Q: The target is the gamma-butyrobetaine hydroxylase-like N-terminal domain-containing protein from Opitutae.

Target sequence: MKTYAEPRPLGSSEFVPIRFVRYLDEEDVFEVEFDTRETYRVMHEAIRRANGLTGRAEVDSVWIDAELHAGFLVRYRDGEWADCAWDFVRESPGA

Starting nanobody, numbered sequentially along the chain: QVQLVESGGGLVQAGGSLRLSCAASGLTSSIASMGWFRQAPGKEREFVAAISRGGSTYYADSVKGRFTISRDNSKNTQYLQMNSLKPEDTAVYYCAAALPSPDPGKGFDTYWGQGTQVTVSS

A model of the two together, with the target as the first chain:
Amino acid sequence: MKTYAEPRPLGSSEFVPIRFVRYLDEEDVFEVEFDTRETYRVMHEAIRRANGLTGRAEVDSVWIDAELHAGFLVRYRDGEWADCAWDFVRESPGA
Amino acid sequence: QVQLVESGGGLVQAGGSLRLSCAASGLTSSIASMGWFRQAPGKEREFVAAISRGGSTYYADSVKGRFTISRDNSKNTQYLQMNSLKPEDTAVYYCAAALPSPDPGKGFDTYWGQGTQVTVSS
């Protein structure tokens, strides 16, 4: 069953919680599923750029914001980290 | 040792404005995201607004267009400008901050302030 509502523009302030995130290492992208069950793909380079990261350390792990699922954390094997907010995901070009 | 201290709450007439502040201290890393939640008596705590380290903002529908969140990373402080206040905005407002956990087997650690009362009278 589909429920239609008026489309909202990407980048809207309407909050949608992230349900889970996984890293797809072959494609170097993050696959993000929201509580709405919609899925998005975020290019790792977009996340690096937004965080000012110039290194190419390997991804170690990915973590959802524990309280709101509002964003996620990428930990790297060299001890660095990056964050990615829920609306950045929804505004990013598809992978 | 991370502490979040809210200020700026109080009593205000409907249609008025308040500016909440939340200052963080005792930090061992950059703050990833900060935000505000509120809880009215007998209701569940609800999300109000949040801001990422890079400045991306998001709001609950009930406050959009009336509230503005901002942060000053050099002071580890964030602000919630609340305009056009309504009696329905009456609640205890809590500041929150998410930091990368020092335990590499975990993601975020979330810290909370003690809350500041906002009361909007008719």

A: Every structure and binding effect discussed here is computed rather than measured.

Q: The binder's Phe108, in CDR3, rests against target Ile64, Asp65, Phe72 and Leu73. Would F108I be predicted to help or hurt the interaction?

A: Help. Ile108 keeps the contacts with Asp65 and Leu73 and trades the others for target Trp63. Binder Lys106 loses a backbone hydrogen bond to target Arg75, but a compact, branched side chain may fit this largely hydrophobic patch better than a ring. F108I is carried forward.

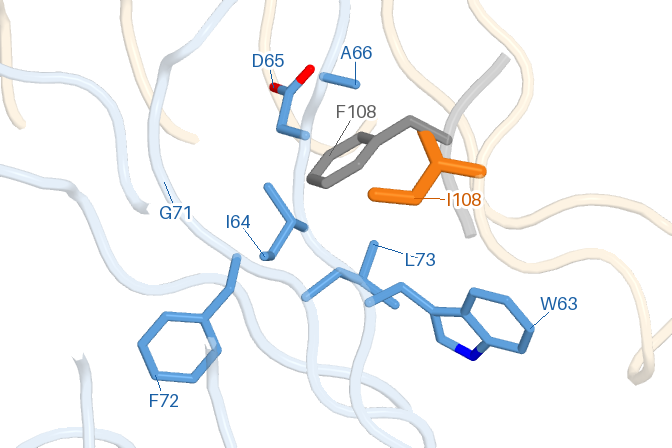
F108I near target Trp63, Asp65 and Leu73, with the old side chain gray, the new one orange and target residues blue. Dashes in these pictures mark polar contacts in a single prediction; the description keeps to bonds found in a majority of the models.

Q: Binder Thr110, also in CDR3, lies against target Glu67. In what direction, if any, would T110Y move predicted binding?

A: Upward. Tyr110 still touches Glu67 and adds hydrogen bonds to target Asp65 and the backbone of Ala66 and Glu67. Its length probably brings a hydroxyl within reach of this loop. Elsewhere, binder Arg53 gains a hydrogen bond to target Asn51 and a salt bridge with Asp83. The mutation stays.

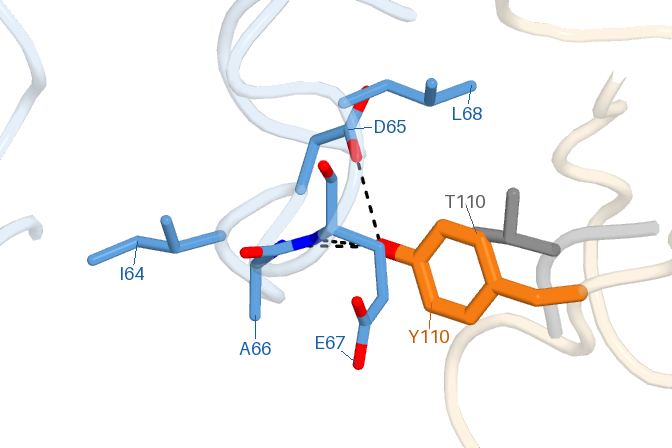
T110Y beside target Asp65, Ala66 and Glu67.

Q: In CDR2, binder Tyr58 contacts target Phe15, His69 and Trp86. Is the computed effect of Y58F on affinity positive, negative or null?

A: Null. Phe58 keeps Phe15 and His69 but loses Trp86, which suggests that neither that contact nor the hydroxyl matters much. Tyr58 remains.

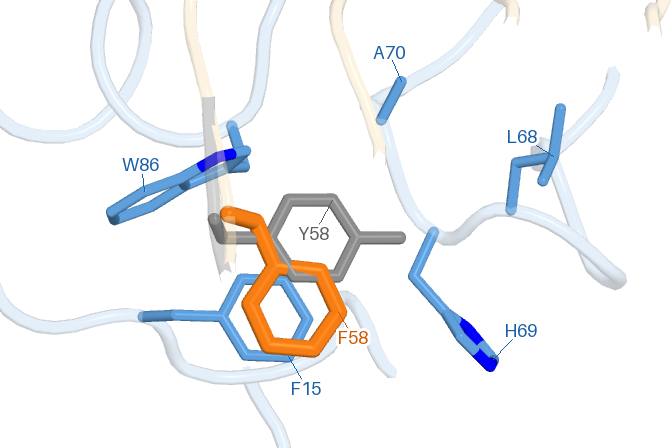
Y58F among target Phe15, His69 and Trp86.

Q: Binder Ser33, in CDR1, hydrogen-bonds to target Asp65, and Gly107, in CDR3, makes a backbone hydrogen bond to target Arg75. Is S33G+G107R expected to out-bind the best design so far?

A: No, it falls far short, and no binding arrangement is predicted with confidence. Glycine removes the hydroxyl that could bond to Asp65, while arginine puts bulk and positive charge beside Arg75. Either could be responsible, and both are dropped.

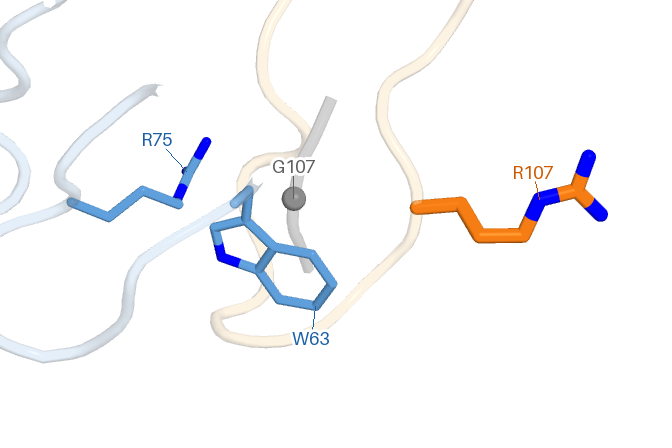
G107R near target Trp63 and Arg75, with the variant overlaid on the earlier design's pose.

Q: In the binder's CDR2, Gly54 has no consistent contact, while Tyr58 touches target Phe15, His69 and Trp86. Would G54R+Y58R help or hurt modelled binding?

A: Help. Arg54 settles against target Ala50 and Asn51, hydrogen-bonds to Asn51 and the backbone of Ala50 and Asp83, and forms a salt bridge with Asp83. Arg58 keeps Phe15 and His69, loses Trp86 and bonds to the backbone of target Leu68. Long hydrogen-bond donors plausibly suit these oxygen-rich spots, though the credit cannot be divided. Both are carried forward.

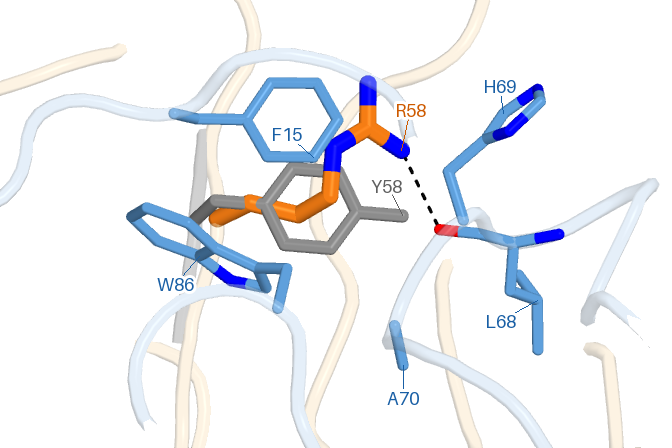
Y58R near target Phe15, Leu68, His69 and Trp86.

Q: Binder Gly105, in CDR3, only grazes target Trp63. Which way, if at all, would G105N shift predicted binding?

A: It stays put. Asn105 is just as marginal to Trp63, apparently finding no partner for its amide. Binder Arg58 picks up target Trp86 without evident benefit, and Gly105 is kept.

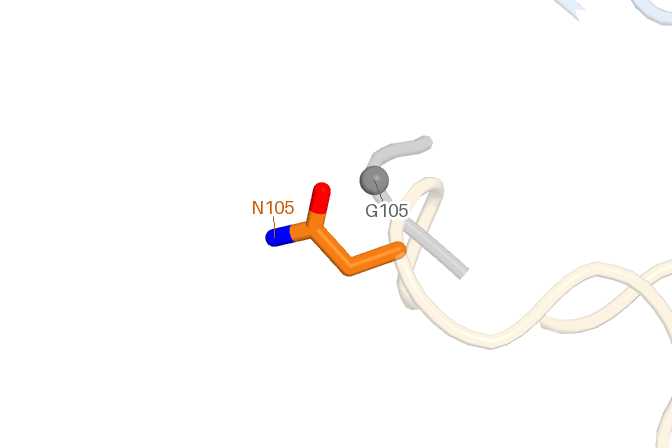
G105N, with no target residue close enough to be drawn.

Q: Binder Arg53, in CDR2, now leans on target Trp81 and Asp83. Is the predicted effect of R53Y positive, negative or null?

A: Null. Tyr53 covers the same two residues, so a ring seems to serve as well as arginine. Neighboring Arg54 loses its bonds to target Asn51 and Asp83, salt bridge included, which cautions against treating them as essential. Arg53 remains.

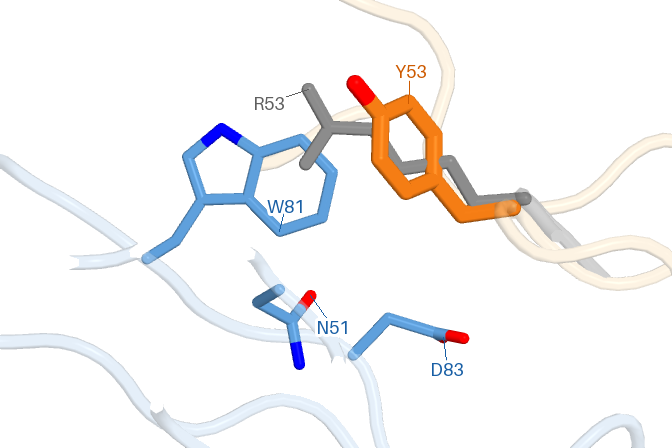
R53Y beside target Asn51, Trp81 and Asp83.

Q: Binder Arg58 touches target Phe15 and His69 and bonds to the Leu68 backbone. Can the R58I variant beat the best design so far in predicted binding?

A: No, it ties. Ile58 gives up His69 and the hydrogen bond, and sits against target Phe15, Ala70 and Trp86. Binder Ser33 and framework Phe47 gain contact with Leu68, and Phe47 also with His69. Added packing may offset the lost bond. Arg58 stays.

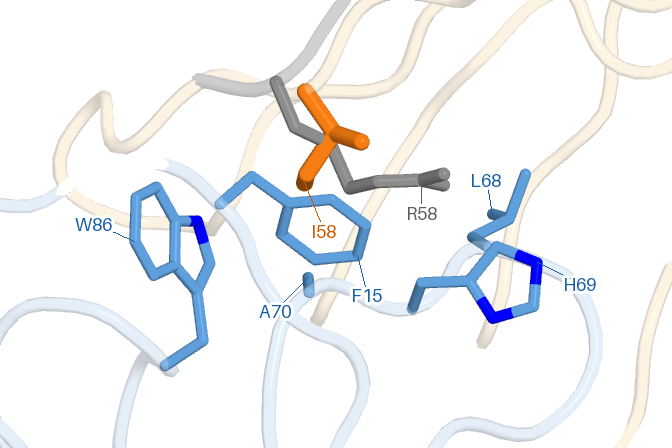
R58I among target Phe15, His69, Ala70 and Trp86.

Q: Binder Gly35, in CDR1, just brushes target Leu68, and Gly107 has its backbone bond to target Arg75. Would G35K+G107K help or hurt the predicted interaction?

A: Hurt, and badly. No reliable complex emerges. Lysine at 35 may crowd Leu68, and lysine at 107 may crowd or repel Arg75, but the pair does not reveal which matters. Both glycines stay.

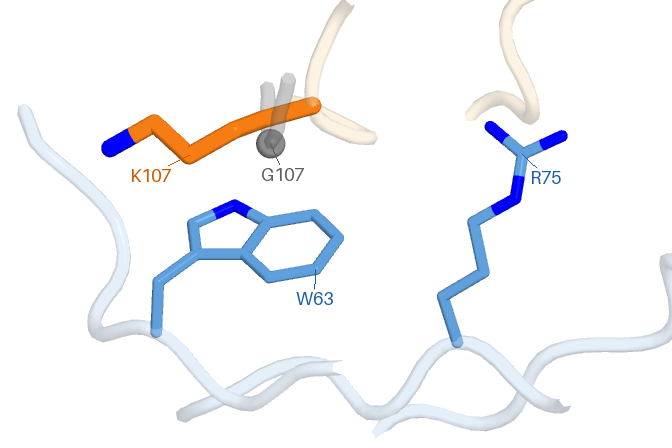
G107K near target Trp63 and Arg75.

Q: Binder Gly35 sits at the edge of target Leu68, while Tyr110 hydrogen-bonds along target Asp65, Ala66 and Glu67. Where, if anywhere, would G35E+Y110D move computed binding?

A: Sharply downward, with no trustworthy placement of the binder. Both mutations bring negative charge toward an already acidic loop. Aspartate also lacks tyrosine's reach and donor hydroxyl, and glutamate may not fit at 35. These causes cannot be separated, and neither mutation is kept.

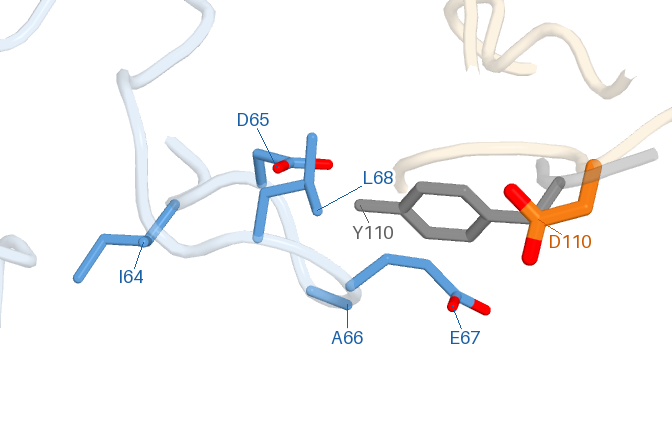
Y110D beside target Asp65, Ala66 and Glu67.

Q: Binder Ser101, in CDR3, makes a backbone hydrogen bond to target Arg75. Is the expected effect of S101K on affinity positive, negative or null?

A: Null. Lys101 keeps the bond, as makes sense for a contact made by the main chain. Binder Ala32 gains target Leu73, while Arg54 loses its bonds to target Asn51 and Asp83. Ser101 remains.

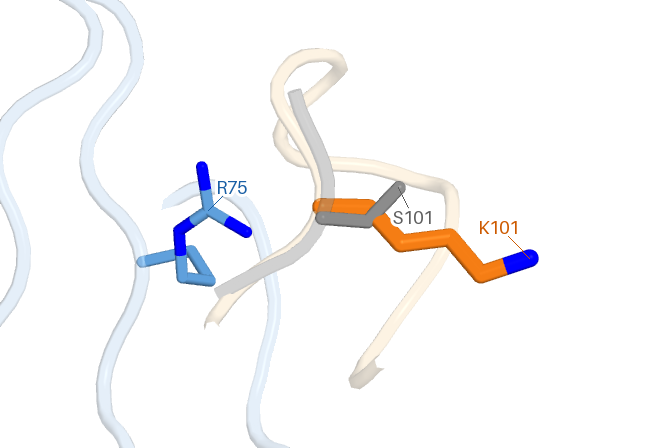
S101K next to target Arg75.

Q: Binder Ile108 nestles against target Trp63, Asp65 and Leu73. Is the I108V variant predicted to out-bind the best design so far?

A: No, it comes out level. The shorter valine only skims Trp63 and Leu73. Binder Arg54 also loses its bonds to target Asp83, and Lys106 its backbone bond to target Arg75. The contacts do not explain why these losses cost so little. Ile108 stays.

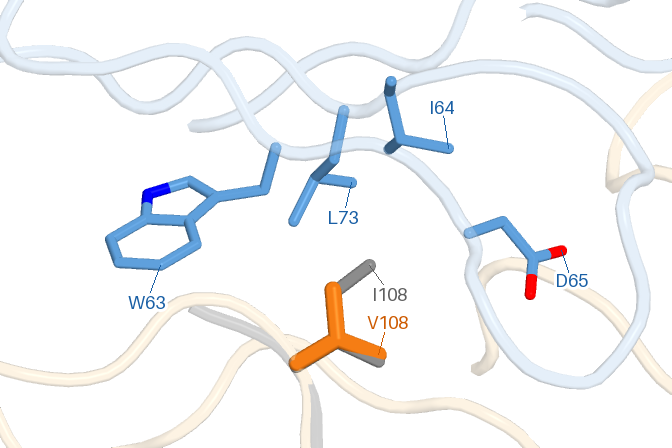
I108V near target Trp63, Asp65 and Leu73.

Q: Binder Ser101 meets target Arg75 through a backbone hydrogen bond. Would S101T help or hurt in the prediction?

A: Neither, really. Thr101 preserves the bond, and binder Pro100 gains contact with Arg75. Serine, lysine and threonine all fare alike, so the side chain here probably matters little. Ser101 is kept.

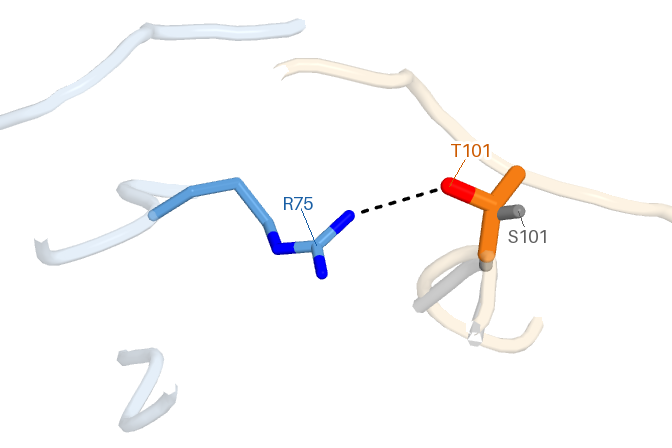
S101T next to target Arg75.

Q: Binder Gly35 makes only glancing contact with target Leu68. In what direction, if any, would G35L move predicted binding?

A: Far downward, and the complex can no longer be modelled confidently. This time the mutation is alone. Positive, negative and hydrophobic replacements at 35 have all appeared in much poorer candidates, so size is the likely problem: glycine may leave room for Leu68 or for the binder's own loops. It also means that the earlier pairs changing Gly35 say little about positions 107 and 110. Gly35 remains.

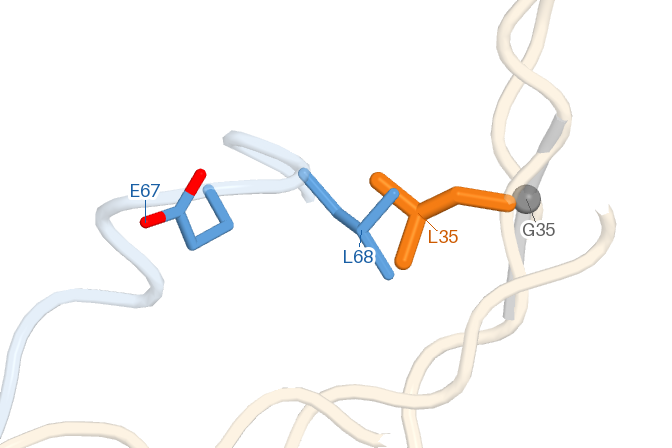
G35L near target Glu67 and Leu68, with the variant overlaid on the earlier design's pose.

Q: Binder Pro104, in CDR3, lightly touches target Asp60 and Arg75. Is the modelled effect of P104G positive, negative or null?

A: Null. Gly104 keeps only a faint contact with Arg75. Binder Arg54 loses hydrogen bonds to target Asn51 and the Asp83 backbone, and Lys106 loses its bond to Arg75. Proline's rigidity seems dispensable at this peripheral spot, but with nothing gained, Pro104 stays.

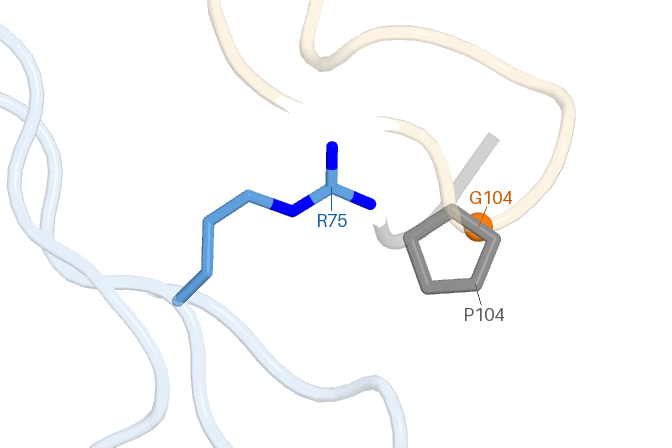
P104G near target Arg75.

Q: In CDR2, the binder's own Ala50 rests on target Leu68, and Ser56 hydrogen-bonds to target Asp87. Can A50M+S56G surpass the best design so far in computed affinity?

A: No, it falls short. Met50 contacts target Ala70 instead of Leu68, and Gly56 has no lasting contact. Binder Arg58 loses target His69, while Tyr110 gains packing against target Asp65. The extra bulk, the missing hydroxyl or both could explain the decline, and the pair is dropped.

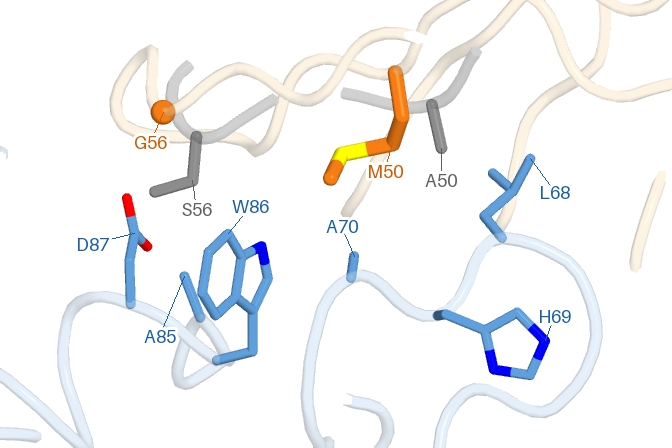
A50M+S56G near target Leu68, Ala70 and Asp87.

Q: Binder Gly105 lies at the fringe of target Trp63. Would G105L be expected to help or hurt binding?

A: Neither, really. Leu105 still hardly reaches Trp63, and binder Lys106 loses its backbone bond to target Arg75. Asparagine and leucine both tie with glycine, which suggests that a side chain here points mostly away from the target. Gly105 is kept.

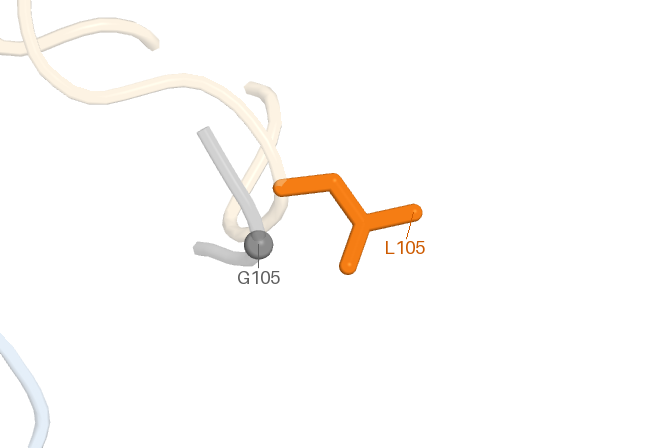
G105L, with no target residue near enough to be shown.

Q: Which design is best overall?

A: The one carrying F108I+T110Y+G54R+Y58R. It is predicted to bind far better than the starting nanobody, and its interface is modelled with confidence.

Its sequence: QVQLVESGGGLVQAGGSLRLSCAASGLTSSIASMGWFRQAPGKEREFVAAISRRGSTRYADSVKGRFTISRDNSKNTQYLQMNSLKPEDTAVYYCAAALPSPDPGKGIDYYWGQGTQVTVSS

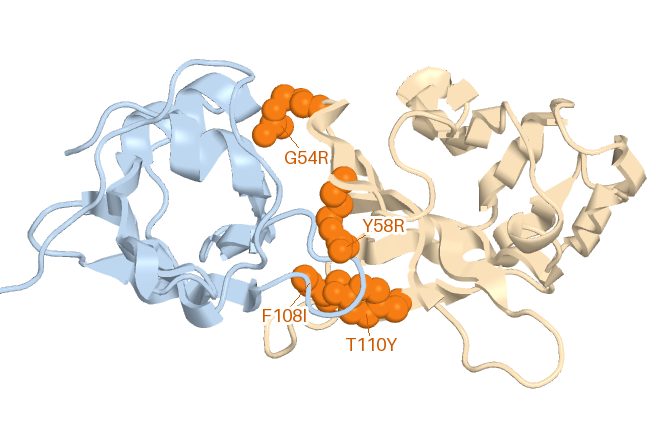
The whole final complex, with the target pale blue, the binder pale orange and side chains that differ from the start as orange spheres.

Q: What does this target want from a binder?

A: The predictions favor a branched aliphatic side chain at binder position 108, against target Trp63 and Leu73, where isoleucine beats phenylalanine and valine does about as well as isoleucine. At 110 they favor tyrosine, which can reach and hydrogen-bond to the target loop from Asp65 to Glu67.

In CDR2, arginines at 54 and 58 are favored as a pair, facing target Asn51 and Asp83 and target Phe15 and His69 respectively. Position 58 also accepts isoleucine, and several of Arg54's bonds come and go without changing predicted affinity. Position 53 takes arginine or tyrosine against target Trp81.

The binder's CDR3 holds target Arg75 through backbone bonds at 101, 106 and 107, while the substitutions tried at 101, 104 and 105 make little difference. Binder Phe37 and Ala50 cover target Leu68, and Ser33 and Ser56 offer hydroxyls to target Asp65 and Asp87.

The clearest thing to avoid is bulk at binder Gly35. The predictions also favor leaving Ser33, Ala50, Ser56 and Gly107 alone and keeping acid away from 110, though that advice is less certain because those mutations appear only in pairs.